Interviewer: The target is a DUF503 domain-containing protein from Bacillota: MKHRLGLLSLELHFPLAHSLKDKRAIVKSLIAKIRGRFNVSVAEVGHQEVWQRARIVIAVVSGNALEVEKTFAAITNFVESALAEGTILDATEELF

The starting nanobody, numbered sequentially like the target, is: EVQLVESGGGLVQAGGSLRLSCVASGITFSPFAVAWYRQPPGNERDWVATIGRRKTLYADSVKGRFTVSRDNAKNTLYLQMNSLEPEDTATYYCWDFSAKIWGQGTLVTVSS

A model of the two together, with the target as the first chain:
Amino acid sequence: MKHRLGLLSLELHFPLAHSLKDKRAIVKSLIAKIRGRFNVSVAEVGHQEVWQRARIVIAVVSGNALEVEKTFAAITNFVESALAEGTILDATEELF
Amino acid sequence: EVQLVESGGGLVQAGGSLRLSCVASGITFSPFAVAWYRQPPGNERDWVATIGRRKTLYADSVKGRFTVSRDNAKNTLYLQMNSLEPEDTATYYCWDFSAKIWGQGTLVTVSS
């Protein structure tokens, strides 16, 4: 029996965010959308007090590494399309 | 050796245009996001524009006048600056968010 655990870390930038409150609402909405579309665990893990930055980590379990990679590509693409005035600054993947 | 090298700055009259380049060596530019910043004389560095995988974001002060682009085959980032104003006078820097390095900068001076 095979399984793989993957972690995707996304660094996010909201250079046009009006306030810390608006940034937090954007991140909360994004996390909810990710949970609603993908069978993953997701949490905000960095830059919680920084006005225009956030880091989120997504965890996925699958039967093989290719499926983990496909899921991370799909999430990355979804995040880019779901963010109206934000972008991904960096993405790192770890596979266990 | 890893570095970013900006070029194309110079003196230009208000209303004019310039095209800046930033070439990366020793690394490949991030496939996600790279950006232009600028530092006016005596001030902090200000964000100008970010080109991501699917979209490009601009500061309000440059929107409609500046266009950022990239050529991955040449490992080069560009900034086309049109309708330049004296307030655009600054040293322009490129920034790679993944490598977390700055270029050396290229000076743009816009005269009246």

Designer: All structures and binding outcomes here are computational estimates, and none has been measured.

Interviewer: The first trial combines A33Y, R53G and K55V. Binder A33 rests on target L89. In CDR2, R53 hydrogen-bonds to target N77 and salt-bridges to E80, while K55 hydrogen-bonds to the target backbone at E80 and L83. What happens?

Designer: Computed binding goes down sharply, and no reliable complex emerges. Lost polar contacts or crowding by the tyrosine could be responsible. The starting design remains the parent.

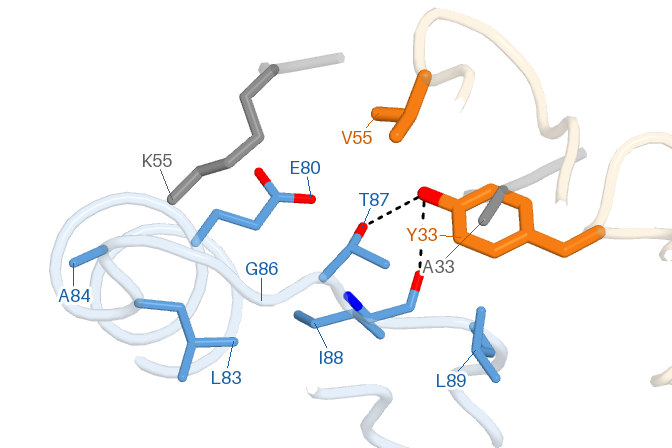
A33Y and K55V near target E80, L83 and L89, with old side chains gray, new ones orange and target residues blue. Only one of the repeated predictions is pictured each time, with dashes for its possible hydrogen bonds; the text goes by what most predictions agree on, which may be fewer bonds.

Interviewer: What about L57F, Y58L and F97K? Binder L57 lies against target P15 and E85 through T87, Y58 grazes L16, and F97 in CDR3 covers L89.

Designer: Together they are predicted to be neutral, so the parent stays. F57 keeps the leucine's contacts and adds target L16, which L58 still grazes. K97 trades L89 for E11 and D90, but nears the target's positively charged R53. Binder T50 gains a hydrogen bond to target H13, while binder R53 and R54 lose their salt bridges to E80. Gains and losses may cancel.

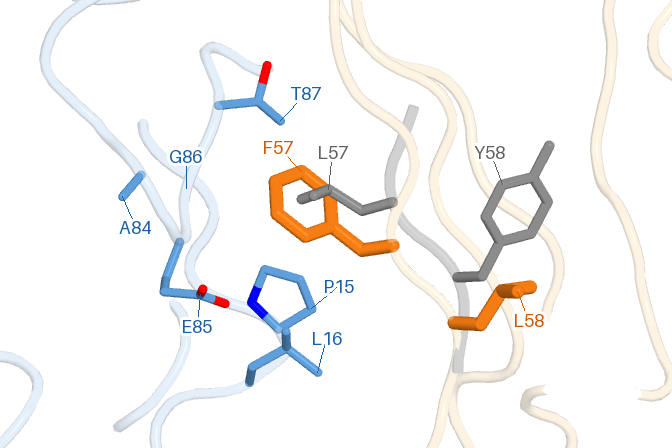
L57F and Y58L beside target P15, L16 and E85 through T87.

Interviewer: And L57Y, Y58F and F97N, at the same positions facing target P15, L16 and L89?

Designer: These are predicted to be severely damaging, with no dependable pose. Tyrosine brings a hydroxyl to the P15 patch, and asparagine offers L89 little nonpolar surface, but neither can be singled out.

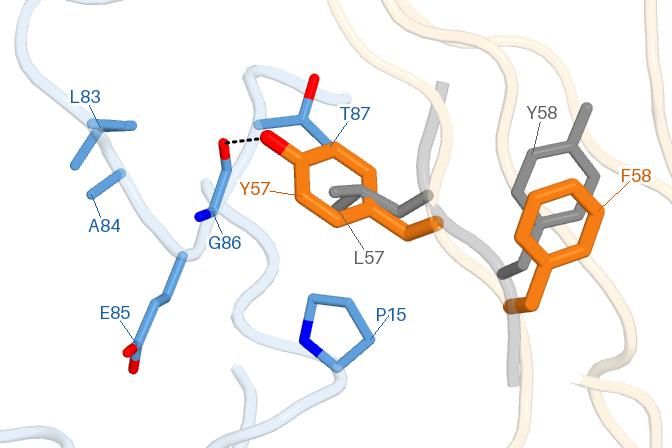
L57Y and Y58F near target P15 and E85 through T87.

Interviewer: Next come F32L, K55P and L57D. F32, in CDR1, contacts target I88, D90 and A91, while K55 and L57 line the stretch from E80 to T87.

Designer: The set is expected to reduce affinity greatly, and the model cannot place the binder confidently. Proline cannot donate lysine's hydrogen bonds, and aspartate would put a negative charge near target E85. Either could contribute, as could the smaller residue at 32.

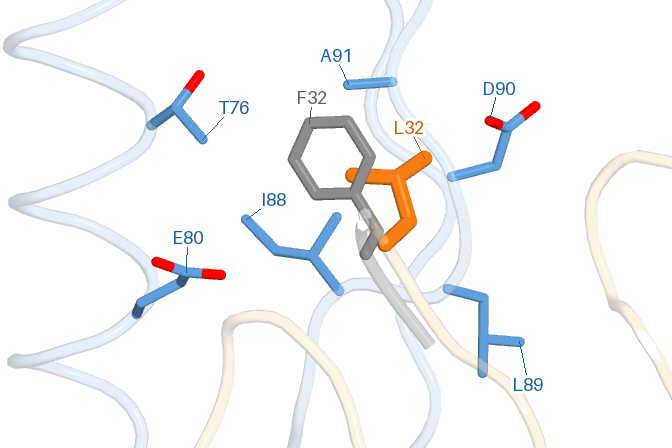
F32L, overlaid on the parent's pose, near target I88, D90 and A91.

Interviewer: How do G52Y and F97V fare? Binder G52 just brushes target T87, and F97 sits on L89.

Designer: Computed binding falls steeply, leaving no trustworthy pose. A tyrosine may not fit where glycine lies so close to the target strand, though the valine could also matter.

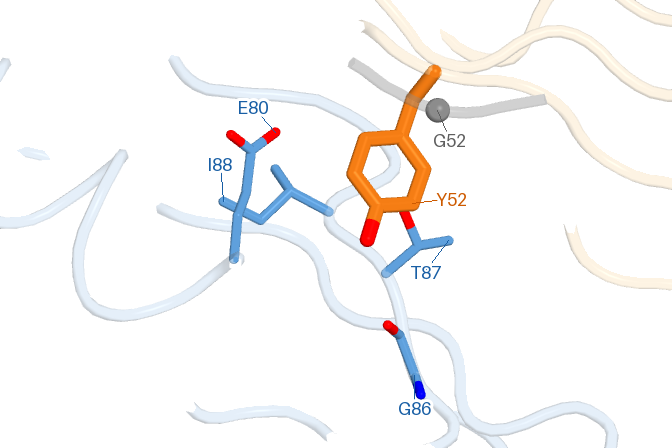
G52Y, overlaid on the parent's pose, near target G86, T87 and I88.

Interviewer: Now take F32Y, T50A and L57S. Binder F32 meets target I88, D90 and A91, T50 lightly touches H13 and T87, and L57 covers P15.

Designer: They are predicted to be strongly deleterious, and the docking becomes uncertain. Serine would leave less nonpolar surface against P15, and alanine removes a hydroxyl near H13. The added hydroxyl at 32 cannot be judged separately.

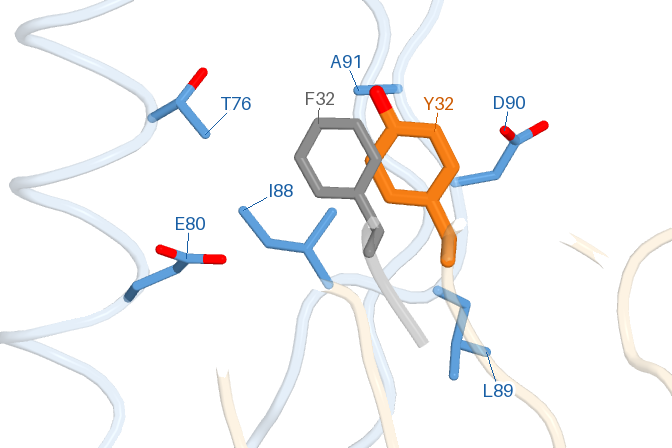
F32Y beside target I88, D90 and A91.

Interviewer: What of R53K, L57D and S98Y? Binder R53 engages target N77 and E80, L57 meets P15, and S98 skims D90.

Designer: Computed binding drops heavily, without a credible complex. Lysine preserves the charge at 53, so aspartate replacing a hydrophobic contact is a plausible cause, although the bulk at 98 might also interfere.

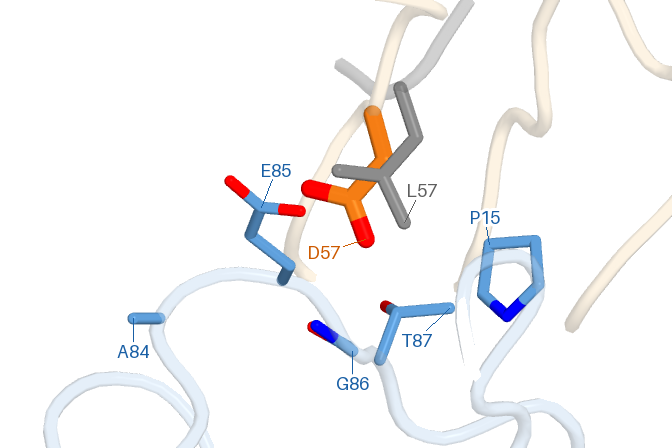
L57D near target P15 and E85 through T87.

Interviewer: Suppose R53N and K55Y replace the binder residues that bond to target N77, E80 and L83.

Designer: That is expected to weaken affinity severely, and no pose is convincing. Both substitutions remove positive charge near the acidic E80, and tyrosine may fit poorly where lysine reaches the backbone.

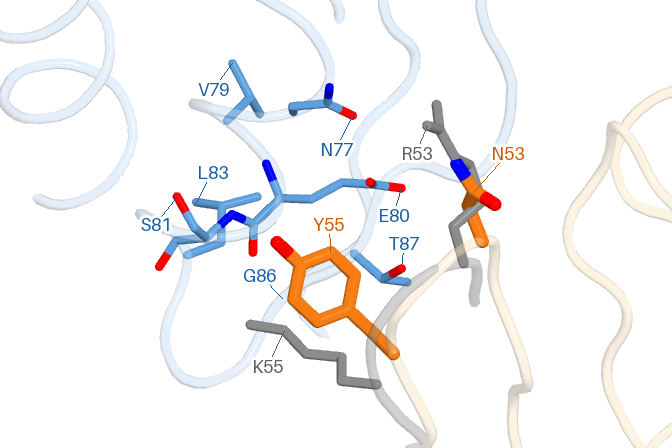
R53N and K55Y, overlaid on the parent's pose, near target N77, E80 and L83.

Interviewer: What does F97I do alone, where the ring contacts target L89?

Designer: It is predicted to be tolerated without a gain, so the parent is unchanged. Isoleucine keeps L89 and reaches E11. Binder T50 hydrogen-bonds to target H13, and binder R53 pairs backbone to backbone with I88, but F32 loses I88, D90 and A91. An aromatic ring seems unnecessary at 97.

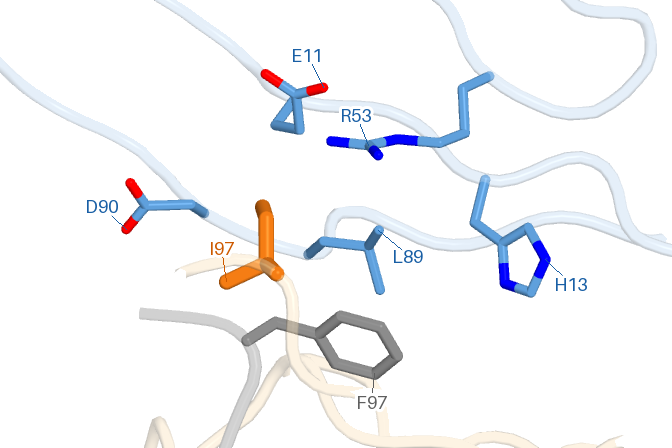
F97I near target E11, L89 and D90.

Interviewer: And R53F with S98G? The binder's arginine bonds to target N77 and E80, and its serine has a glancing contact with D90.

Designer: Computed binding holds about level, and the pair is not kept. F53 settles against target T76, I88 and A91 and forms a backbone hydrogen bond with I88, while G98 has no lasting contact. Binder F32 gives up I88 and A91, and R54 loses its salt bridge. Nonpolar packing at 53 apparently can make up for lost charge pairing.

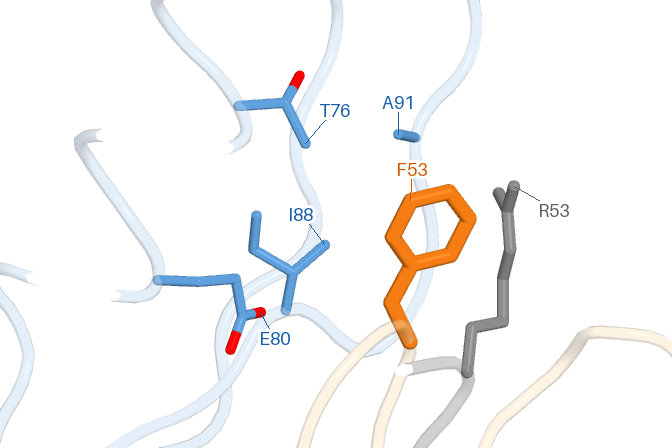
R53F near target T76, E80, I88 and A91, with the parent overlaid on the new pose.

Interviewer: Consider T50V, Y58A and F97M. Binder T50 brushes target H13 and T87, Y58 brushes L16, and F97 lies on L89.

Designer: The combination is predicted to be highly damaging, with no settled pose. Valine resembles threonine in shape but cannot hydrogen-bond to H13. The parent's contacts at 50 and 58 are light, however, and do not really explain so large a loss.

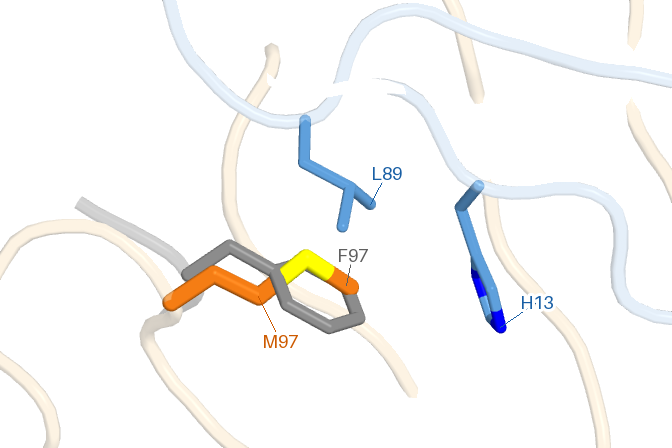
F97M, overlaid on the parent's pose, near target H13 and L89.

Interviewer: What about R54H, where the binder's arginine forms a salt bridge with target E80?

Designer: It is predicted to be neutral and is not adopted. Histidine still lies against E80 without the salt bridge, which suggests that this ion pair is dispensable.

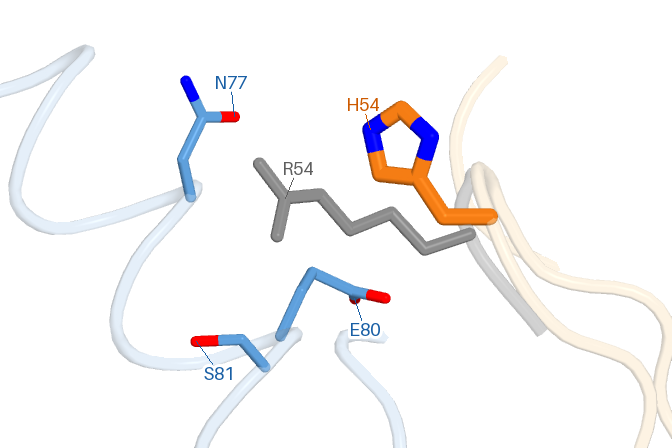
R54H beside target N77, E80 and S81.

Interviewer: Then R54K and F97Y, changing that same partner of target E80 and the ring on L89?

Designer: Computed binding goes up, and this becomes the parent. K54 only grazes E80, and Y97 stays on L89. These contacts do not explain the gain, and neither substitution can take the credit alone.

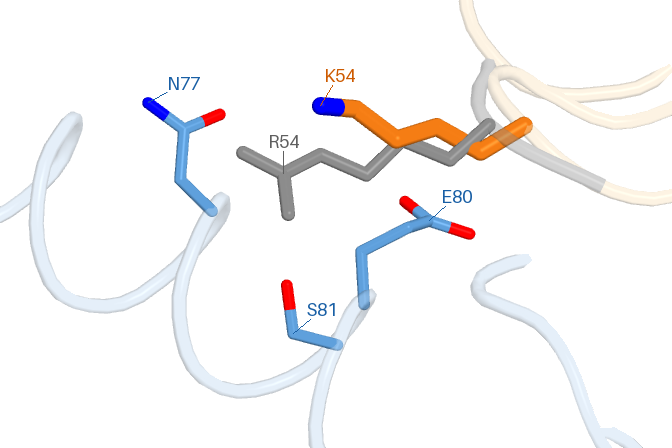
R54K beside target N77, E80 and S81.

Interviewer: From this parent come T50G, K54R and L57D. Binder T50 skims target H13, T87 and L89, K54 skims E80, and L57 contacts P15, G86 and T87.

Designer: They are expected to reduce affinity drastically, and no reliable pose remains, so the parent stays. Arginine at 54 was compatible with the starting complex, which points toward the glycine or the aspartate. Every trial containing L57D has fared badly, though always with other substitutions.

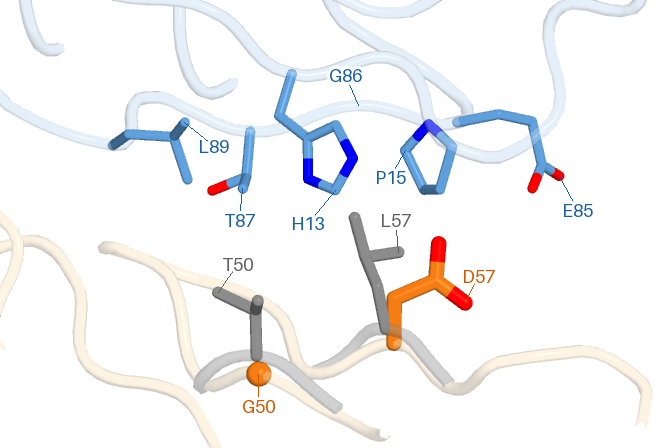
T50G and L57D, overlaid on the parent's pose, near target H13, P15 and T87.

Interviewer: How about Y97R, replacing the tyrosine that rests on target L89?

Designer: It is predicted to be beneficial and is carried forward. R97 leaves L89 and forms salt bridges with target E11 and D90, which probably outweigh its closeness to the target's R53. Binder S30 and F32 take up contact with L89, and W47 reaches L16, although L57 loses T87 and S98 loses a hydrogen bond to D90.

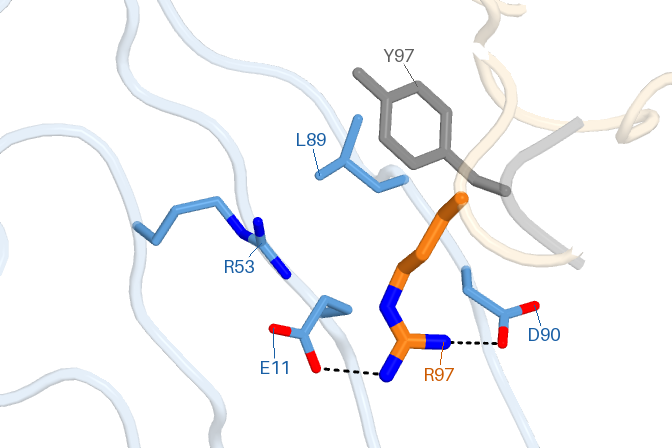
Y97R among target E11, R53, L89 and D90.

Interviewer: And T56A, R97I and A99D? Binder T56 and A99 have no steady contact with the target, while R97 pairs with E11 and D90.

Designer: The set is expected to enhance affinity, making it the new parent. The pose shifts. I97 lies on target L89, and its backbone hydrogen-bonds to target R53, which D99 just touches. A56 still makes no steady contact. Binder V34 joins in at L89 as S30 and F32 let go, and binder R53 pairs with the backbone of I88.

Replacing a positive charge near target R53 and adding a negative one may help. Isoleucine at 97 was neutral in the starting design, so the benefit probably depends on its surroundings.

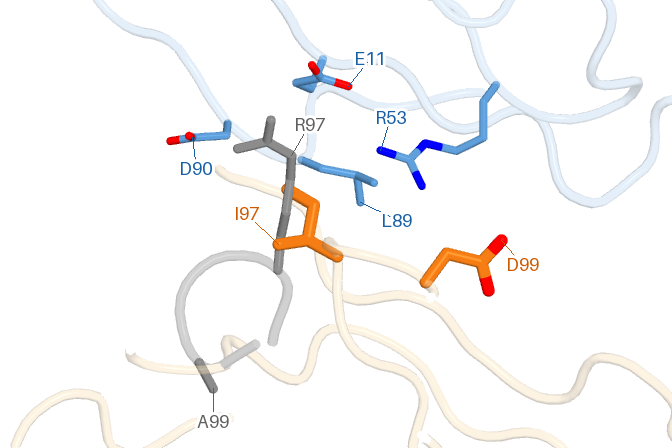
R97I and A99D near target E11, R53, L89 and D90.

Interviewer: Which design is best overall?

Designer: This one, carrying R54K, T56A, F97I and A99D relative to the start. Its modelled interface is confident, and its computed binding is far better than the starting design's.

Its sequence is: EVQLVESGGGLVQAGGSLRLSCVASGITFSPFAVAWYRQPPGNERDWVATIGRKKALYADSVKGRFTVSRDNAKNTLYLQMNSLEPEDTATYYCWDISDKIWGQGTLVTVSS

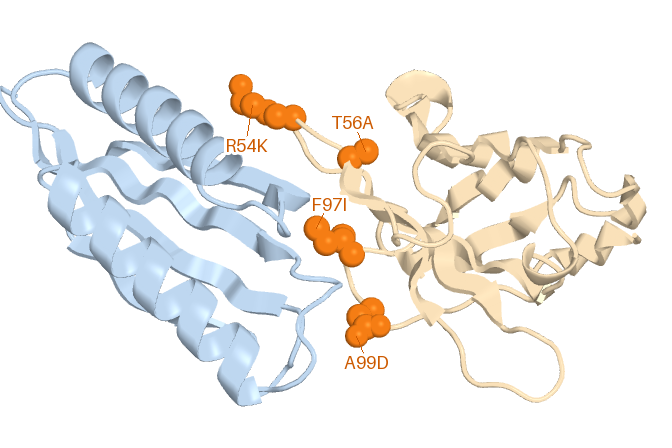
The final complex, with the target pale blue, the binder pale orange and side chains that differ from the start as orange spheres.

Interviewer: So what does this target want from a binder?

Designer: The predictions favor nonpolar cover for target L89, supplied here by binder V34, W95 and I97, and for P15, supplied by W47 and L57. Position 57 seems to need a hydrophobic side chain such as leucine or phenylalanine. Position 97 is more flexible, since arginine can instead pair with target E11 and D90.

They also favor a hydroxyl at binder 50 to bond with target H13, and lysine at 55 to reach E80 and the nearby backbone. Binder 53 suits a large residue, arginine or phenylalanine, that lies along target I88 while their backbones pair. Binder K54 hydrogen-bonds to target N77, and that position needs no salt bridge.

The changes to avoid are acidic or small polar residues at 57, bulk at 33 or 52, and loss of T50 or K55. Those cautions are inferences, because each comes from substitutions made in combination.